# A nanobody against the strand face of an Aminomonas glyoxalase-family protein

A tryptophan, flanked by leucines and a methionine, marks the site where this nanobody meets its target, the glyoxalase/bleomycin resistance protein/dioxygenase of Aminomonas paucivorans. Every structure and binding outcome here is a computed prediction, with no assay behind it.

Target sequence: MFRSLVPDLPCADVAATLEFYRELLGFVPSLTLPADPPYHWALARCGEVTLMFQTLSSLTAEFPSLHAGAAGGPLALYLETDRALDLYEHLRNRPELTQPLKETGQGKVEFALTDPDGRVVVLVGDRNPSCQGACPPVQSAP

Starting nanobody: DVQLVESGGGLVQPGGSLRLSCAASESISNFLYIAWYRQGPGEQRELVAVIVRNGMTNYADSVKGRFTISRDNAKNMVYLLMSNLRPEDTAVYYCNRGEDTPWGQGTQVTVSS

Computed backbone of the complex, before any changes:
């Protein structure tokens, strides 16, 4: 049985990619190597989701079978959140938002961002989170 | 609170080796990561090695190729094997898992030239 998954995302610029996930999605950097940019590796968390970011050169030194373009197509990440609509209202005018909000059935909505390396990040949530008139305004990530 | 206790430090000549140990008060199999840090005199604590729950490791450039982090879930231990030690590796070494875990006392490594 698998216990967890932590993607290690290849990046042209780890600091720029970390800034994207921190500023737009509320990921909190937990570790960077080195302490100051430029980084070759970083680890960040948001809720129960953990991501790693690594320069392609550092990653291919560890796994020589990897090369740019060898994997085929881009990667899409689906992030389920109870704050999808609130995030959309804050992000709708950002150039990184590349697919507008749409309904996907079963009471769900989604929209998508594109990160600095071209990965699609899909935010998925409920159209009507279970609250009535008293839903709080959008809050900063904790 | 999780408690982490460092040991295995000592005095060693340049080019020598040491293995540091980090004993945890709780099962390490559920920690997202465990990392080794070091702090030289008058310096800030710096990250030198990390092992993530999935087994992935990473290292500061200053120690890459010389240090190896590992763990033994059955013994509830994390290790730092330090090889080809240099005087600049002299520091107090700490392990930590983040999440507001208290820092231990650390273990002194001294590399005398």
């Amino acid at each position: 049985m698998f216990r967890s998954l932590v993607p290690d995302l290849p990046c042209a610029d780890v600091a720029a990619t970390l800034e994207f996930y921190r500023e737009l999605l509320g990921f909190v950097p937990s570790l960077t190597l080195p302490a100051d940019p430029p980084y070759h590796w970083a680890l960040a968390r948001c809720g129960e989701v953990t991501l790693m970011f690594q320069t392609l050169s550092s990653l291919t030194a560890e796994f020589p079978s990897l090369h740019a373009g060898a994997a085929g197509g881009p990667l899409a990440l689906y992030l389920e959140t109870d704050r999808a609509l609130d995030l959309y209202e804050h992000l709708r005018n950002r150039p990184e938002l590349t697919q507008p909000l749409k309904e996907t059935g079963q009471g769900k909505v989604e929209f998508a961002l594109t990160d600095p390396d071209g990965r699609v990040v899909v935010l998925v949530g409920d159209r009507n989170p279970s609250c009535q008139g008293a839903c709080p305004p959008v809050q900063s990530a904790p | 609170d999780v408690q982490l206790v460092e040991s295995g430090g000592g005095l060693v000549q340049p080019g020598g080796s040491l293995r540091l140990s980090c004993a945890a008060s709780e099962s390490i199999s559920n920690f997202l990561y465990i990392a080794w840090y070091r702090q030289g005199p008058g310096e800030q604590r710096e990250l030198v090695a990390v092992i993530v729950r999935n087994g992935m490791t990473n290292y500061a450039d200053s120690v890459k190729g010389r240090f190896t982090i590992s763990r033994d879930n059955a013994k509830n231990m994390v290790y730092l094997l330090m090889s080809n030690l240099r005087p600049e590796d002299t520091a107090v070494y700490y392990c930590n898992r983040g999440e507001d875990t208290p820092w231990g006392q650390g273990t002194q490594v001294t590399v005398s030239s």

Residues are numbered sequentially along each chain, not by an antibody scheme. The tryptophan is target W41, and it shares a face of strands with L31, L33, L43 and M52. The nanobody covers this patch with Y33 from CDR1, L47 from the framework, and V50, V52, M56 and N58 from CDR2. Binder L32 rests on target R45 and T50, and E99 in CDR3 forms a salt bridge with that arginine. Each design adds swaps to the parent sequence, meaning the best one so far, and is judged against it.

## CDR2 and the hydrophobic patch

The complex bearing V52W+N54F+E99N is likely looser than with the parent sequence. In the parent, binder V52 sits on target L43, N54 grazes target V6 and M52, and E99 pairs with target R45. The variant has no reliable pose, so there are no new contacts to read. The large rings may crowd the strands, and asparagine gives up the salt bridge's charge.

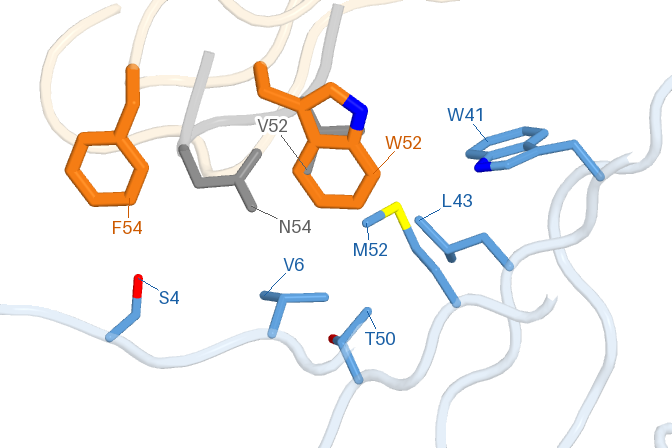
V52W and N54F near target V6, L43 and M52, with old side chains gray, new ones orange and target residues blue. In every panel, a dashed line is a polar contact in that particular model; the discussion ignores those that don't recur across predictions.

With V50F+M56V+E99W in place, the target is predicted to be engaged less well. Binder V50 normally lies against target L31 and W41, and M56 against target D8 and M52. Again the binder cannot be placed with confidence. Phenylalanine may be too big for the valine's space, though position 99 also loses its acid.

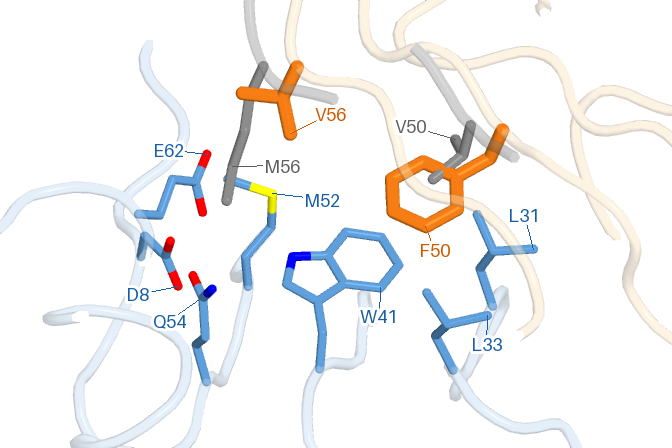
V50F and M56V near target L31, W41 and M52.

In the presence of S29Y+V50W+N58L, modelled binding appears diminished, and no dependable pose emerges. Binder S29 in CDR1 has no steady partner, whereas N58 lies on target L33 and W41 and hydrogen-bonds to H40. Leucine cannot make that side-chain bond, and position 50 again carries a bulky ring; either could matter.

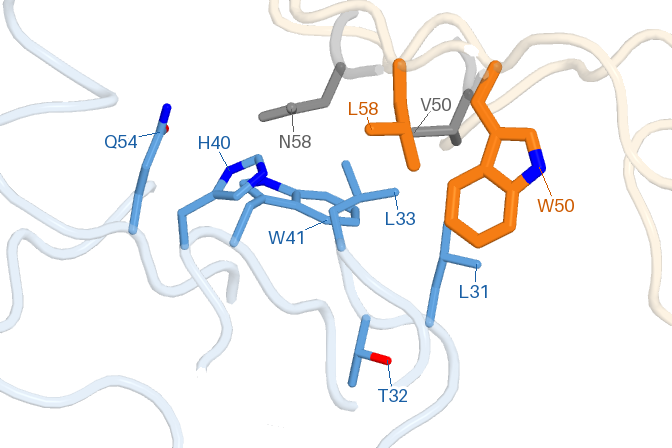
V50W and N58L near target L31, H40 and W41.

## The polar rim

In silico, the affinity of N30D+L32Y+E99D declines relative to the parent sequence. Binder N30 makes no lasting contact, while L32 and E99 both meet target R45. Tyrosine might fit poorly there, or the shorter acid might fall short, but without a trustworthy pose I cannot tell.

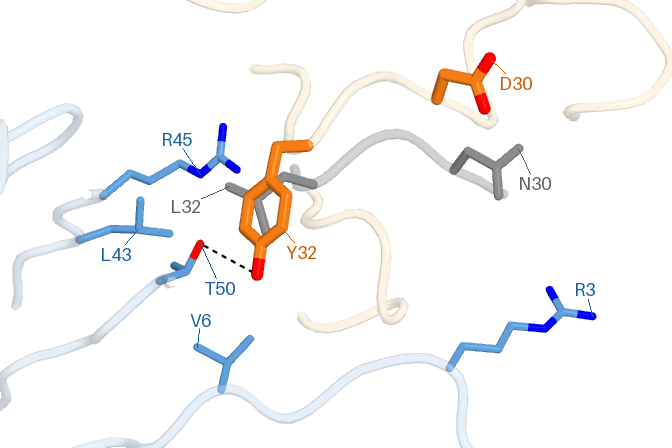
L32Y and N30D near target L43, R45 and T50.

The complex bearing N54V+N58K+E99D is likely far tighter than with the parent sequence. Binder K58 keeps the asparagine's contact with target W41, leaves L33 and H40, and now hydrogen-bonds to target Q54 and forms a salt bridge with E62 on a helix. A lysine suits this spot, since its hydrocarbon stem can lie on the ring while its charged tip reaches the polar rim.

Binder V54 only brushes target S4 and V6, and Y59 loses its backbone hydrogen bond to target H40. Binder D99 keeps the bridge to target R45, so aspartate can reach after all. The lysine is the most plausible source of the gain, though it is not tested alone. All three swaps pass into the parent sequence.

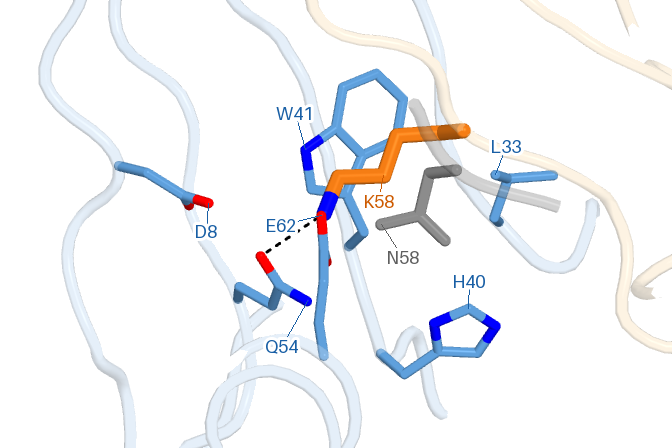
N58K near target H40, W41, Q54 and E62.

With Y33D+K58N+D99L in place, predicted engagement is far worse, and the pose becomes uncertain. The swaps remove the ring that lies on target S30 and L31, the lysine that pairs with target E62, and the acid that pairs with target R45. Any of these losses could contribute.

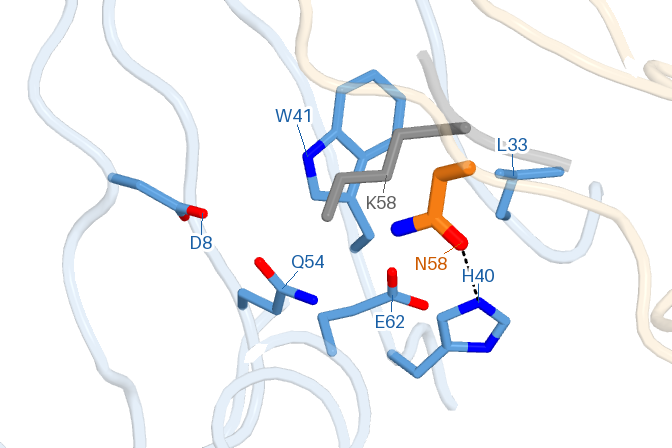
K58N near target W41, Q54 and E62.

In the presence of N30T+V52I+M56A, computed binding appears enhanced. Binder I52 keeps target L43 and, one carbon larger than valine, also reaches W41. Binder A56 gives up the methionine's packing on target W41 and M52, retaining just a faint touch on the latter, while T30 stays clear of the target. Binder K58 gains a salt bridge to target D8, perhaps because the smaller neighbour leaves it room. These swaps join the parent sequence.

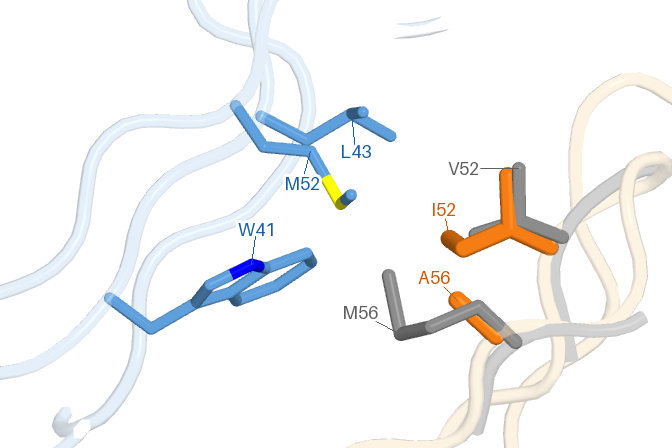
V52I and M56A near target W41, L43 and M52.

## Around target L31 and W41

In silico, the affinity of I34V+V50P+G98S is about on par with the parent sequence, which is kept. Binder P50 covers target L31 and W41 as valine does, suggesting that another compact, nonpolar residue can serve. Binder position 34 has no steady contact either way, and S98 in CDR3 adds only a glancing one with target R45.

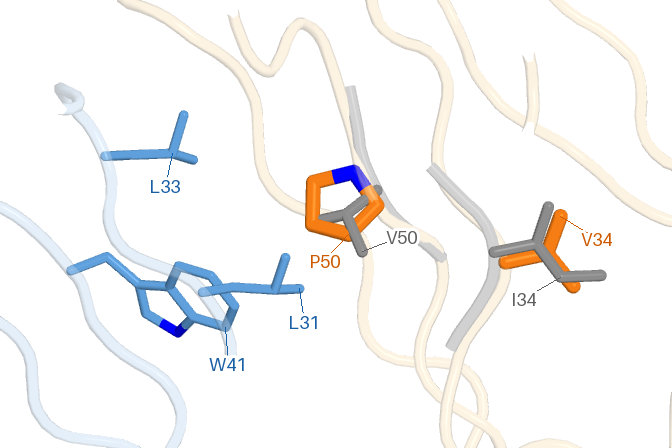
V50P and I34V near target L31, L33 and W41.

The complex bearing Y33G+V50I+A56V is likely far looser. Target L31 is largely uncovered: binder G33 hardly reaches it, I50 retains only target W41, and L47 lets go of it too. Binder V56 loses the alanine's light contact with target M52, and binder R53 comes close to the like-charged target R45. Lost packing and repulsion probably both count.

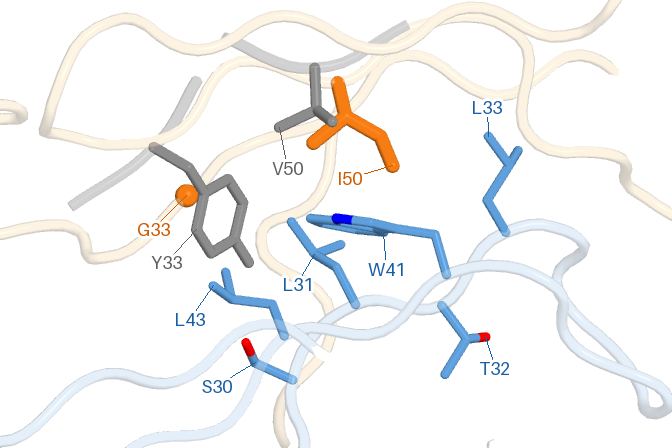
V50I and Y33G near target L31 and W41.

With L32F+V54S+K58D in place, the target is predicted to be engaged far less well, and in a different pose. Binder D58 abandons target D8, W41, Q54 and E62 for L33, P34 and the backbone of A35, as might be expected of an acid placed among acids. Binder S54 moves from target V6 to E62, and F32 trades target R45 and T50 for V6 and M52 while keeping L43.

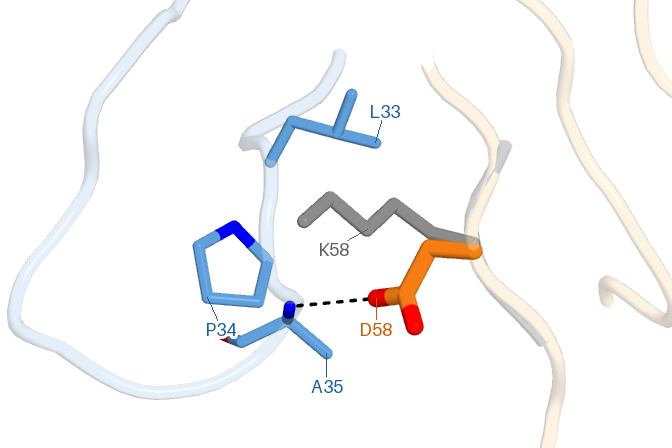
K58D near target L33, P34 and A35, with the old binder laid onto the new pose.

## CDR1 and the edges of the patch

In the presence of L32F+Y33K+I52T, modelled binding appears greatly diminished. Binder F32 keeps the leucine's contacts with target L43, R45 and T50. Binder K33 still lies on target L31, adding L43 and a hydrogen bond to S30, and K58 gains packing on target E62. The visible loss is that binder T52 holds target L43 but not W41. The contacts hardly explain so large a drop, though burying more polar side chains on a greasy surface may be costly.

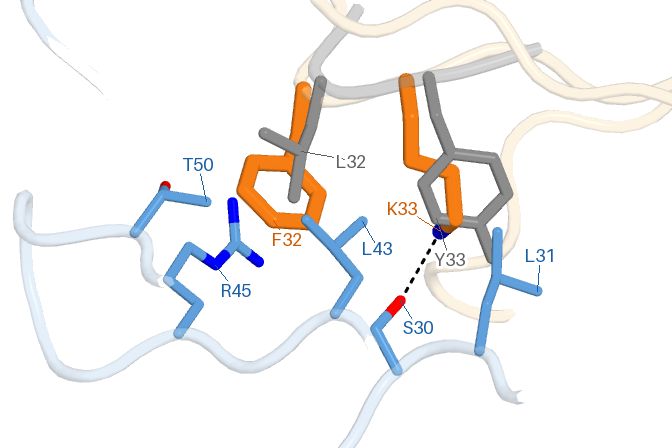
L32F and Y33K near target S30, L31, L43 and R45.

In silico, the affinity of L32M+K58E+Y59S falls far below that of the parent sequence. Binder E58 still lies on target W41, but loses the lysine's bonds to D8, Q54 and E62 and sits close to E62's negative charge. That reversal is the likeliest cause, although binder M32 also loses target L43. Binder S59 skims target L33 and H40 as the tyrosine does, and Y33 picks up target S30.

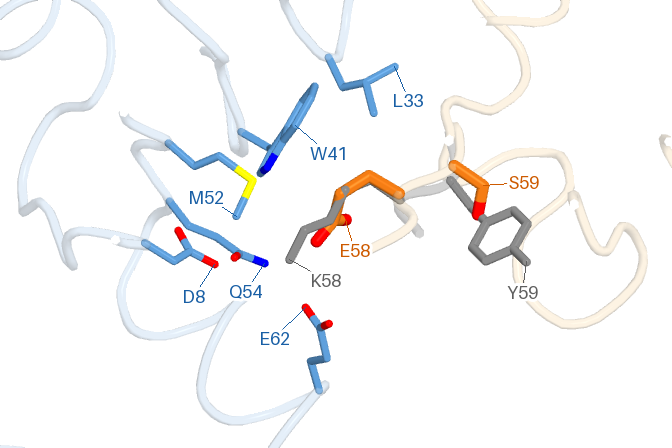
K58E and Y59S near target D8, W41, Q54 and E62.

The complex bearing L32Q+T57K+K58L is likely looser. Binder L58 preserves the packing on target W41 but none of the polar bonds. Binder K57 offers no substitute, as it only grazes target E62, like the threonine before it. Binder Q32 keeps target R45 but loses L43 and T50. The decline is smaller than with either acid at 58, which fits a missing charge costing less than a reversed one, though the accompanying swaps differ.

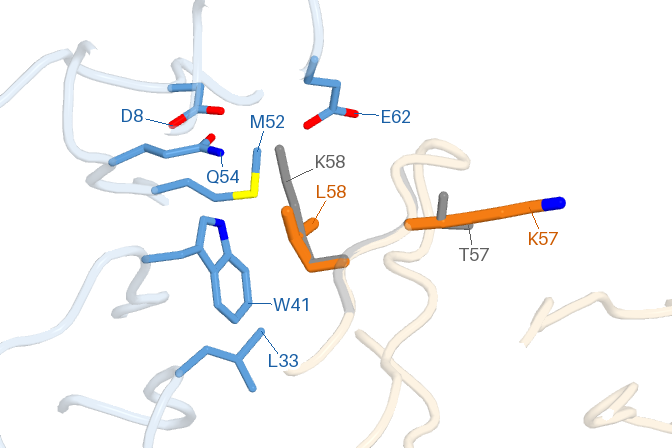
K58L and T57K near target D8, W41, Q54 and E62.

With L32V+Y33H+Y59W in place, predicted engagement is worse, despite several new contacts. Binder H33 keeps target L31, adds L43 and hydrogen-bonds to S30; W59 makes a backbone hydrogen bond to target H40; and K58 reaches target M52. However, the shorter binder V32 loses target L43 and T50, and L47 comes off target L31. I infer that the lost packing outweighs the gains.

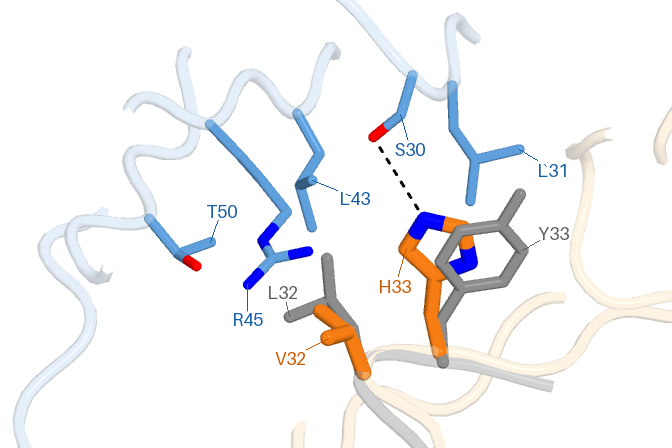
Y33H and L32V near target S30, L31, L43 and T50.

In the presence of Y33N+Y59H+D99I, computed binding appears sharply diminished. Binder N33 merely brushes target L31 and L43, where the tyrosine rests properly on L31. Binder H59 stays as peripheral as before. D99 makes only a marginal contact with target R45 in this parent, and I99 makes no steady one. The missing ring is my main suspect, though the lost charge may contribute.

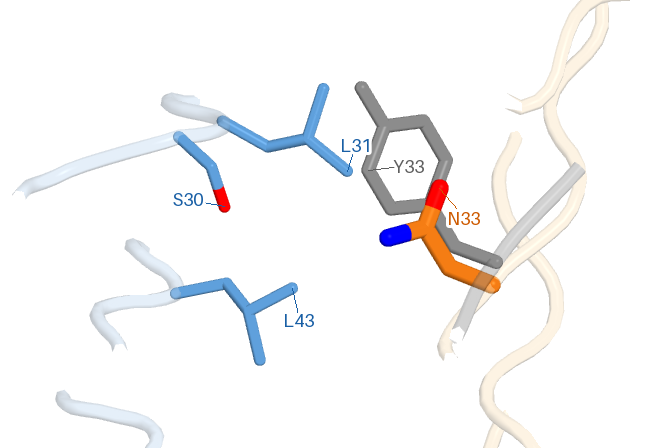
Y33N near target S30, L31 and L43.

## The centre of the patch

In silico, the affinity of Y33W+V50W+V54H drops steeply, and the pose shifts. Binder W33 keeps target L31, while W50 spreads beyond target L31 and W41 onto L43 and M52. It seems to displace binder I52, which loses both W41 and L43. Binder H54 leaves target V6, L32 exchanges target R45 for V6, and framework Y37 meets target L31. The larger side chains touch more, but apparently at the expense of the original fit.

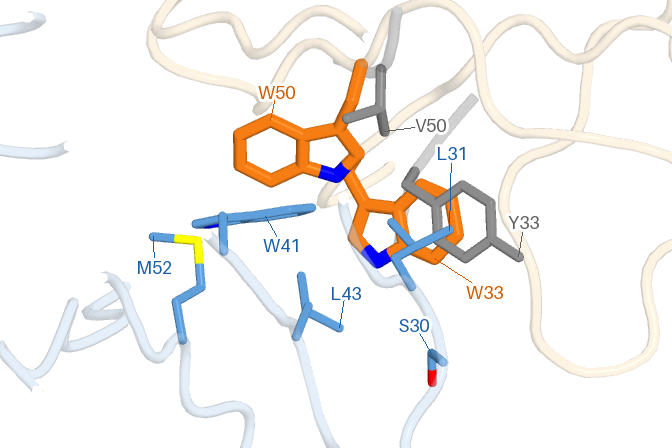
V50W and Y33W near target L31, W41, L43 and M52.

The complex bearing I52V+A56G+Y59I is likely looser than with the parent sequence. Binder V52 still meets target W41 and L43, I59 remains marginal at target L33 and H40, and G56 loses a slight touch on target M52. Such small changes do not clearly explain the result; thinner packing or a more flexible CDR2 might.

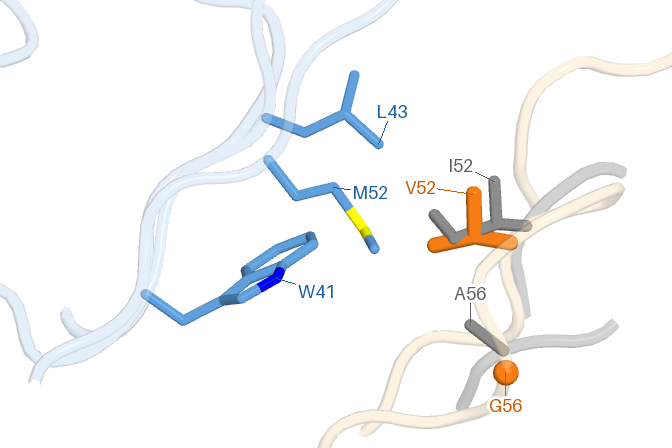
I52V and A56G near target W41, L43 and M52.

## What this target wants

The best design overall carries N30T+V52I+N54V+M56A+N58K+E99D. It is predicted to bind far better than the starting nanobody, with moderate confidence in the modelled interface.

Final nanobody: DVQLVESGGGLVQPGGSLRLSCAASESISTFLYIAWYRQGPGEQRELVAVIIRVGATKYADSVKGRFTISRDNAKNMVYLLMSNLRPEDTAVYYCNRGDDTPWGQGTQVTVSS

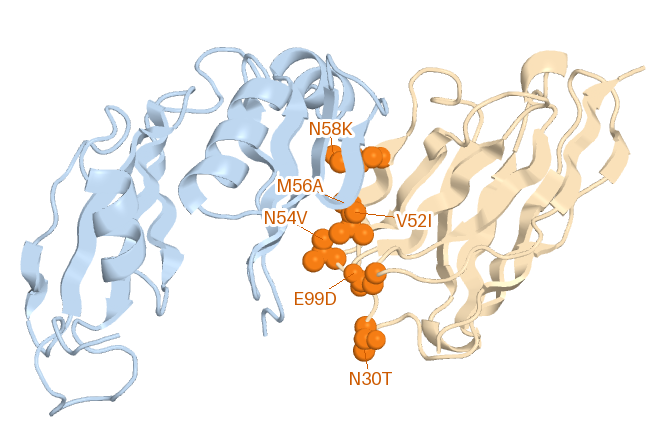
The whole final complex, with the target pale blue, the binder pale orange and the side chains that differ from the start as orange spheres.

The predictions favor closely fitted nonpolar side chains over the target's strands. On the binder, that means tyrosine at 33 and leucine at 47 over target L31, a compact valine or proline at 50 against target L31 and W41, and isoleucine at 52 across target W41 and L43. Leucine at 32 spans target L43, R45 and T50, valine at 54 rests on target V6, and alanine at 56 may leave useful room.

At the rim, they favor lysine at binder position 58, with its stem on target W41 and its tip among D8, Q54 and E62. An acid at 99 is worth keeping near target R45, though that contact is faint in the final design.

They disfavor an acid or a neutral residue in place of that lysine, aromatic bulk at binder positions 50 and 52, and replacement of binder L32 or Y33, even where a new hydrogen bond appears. Because the swaps always come in groups, each of these preferences is an inference from combined changes.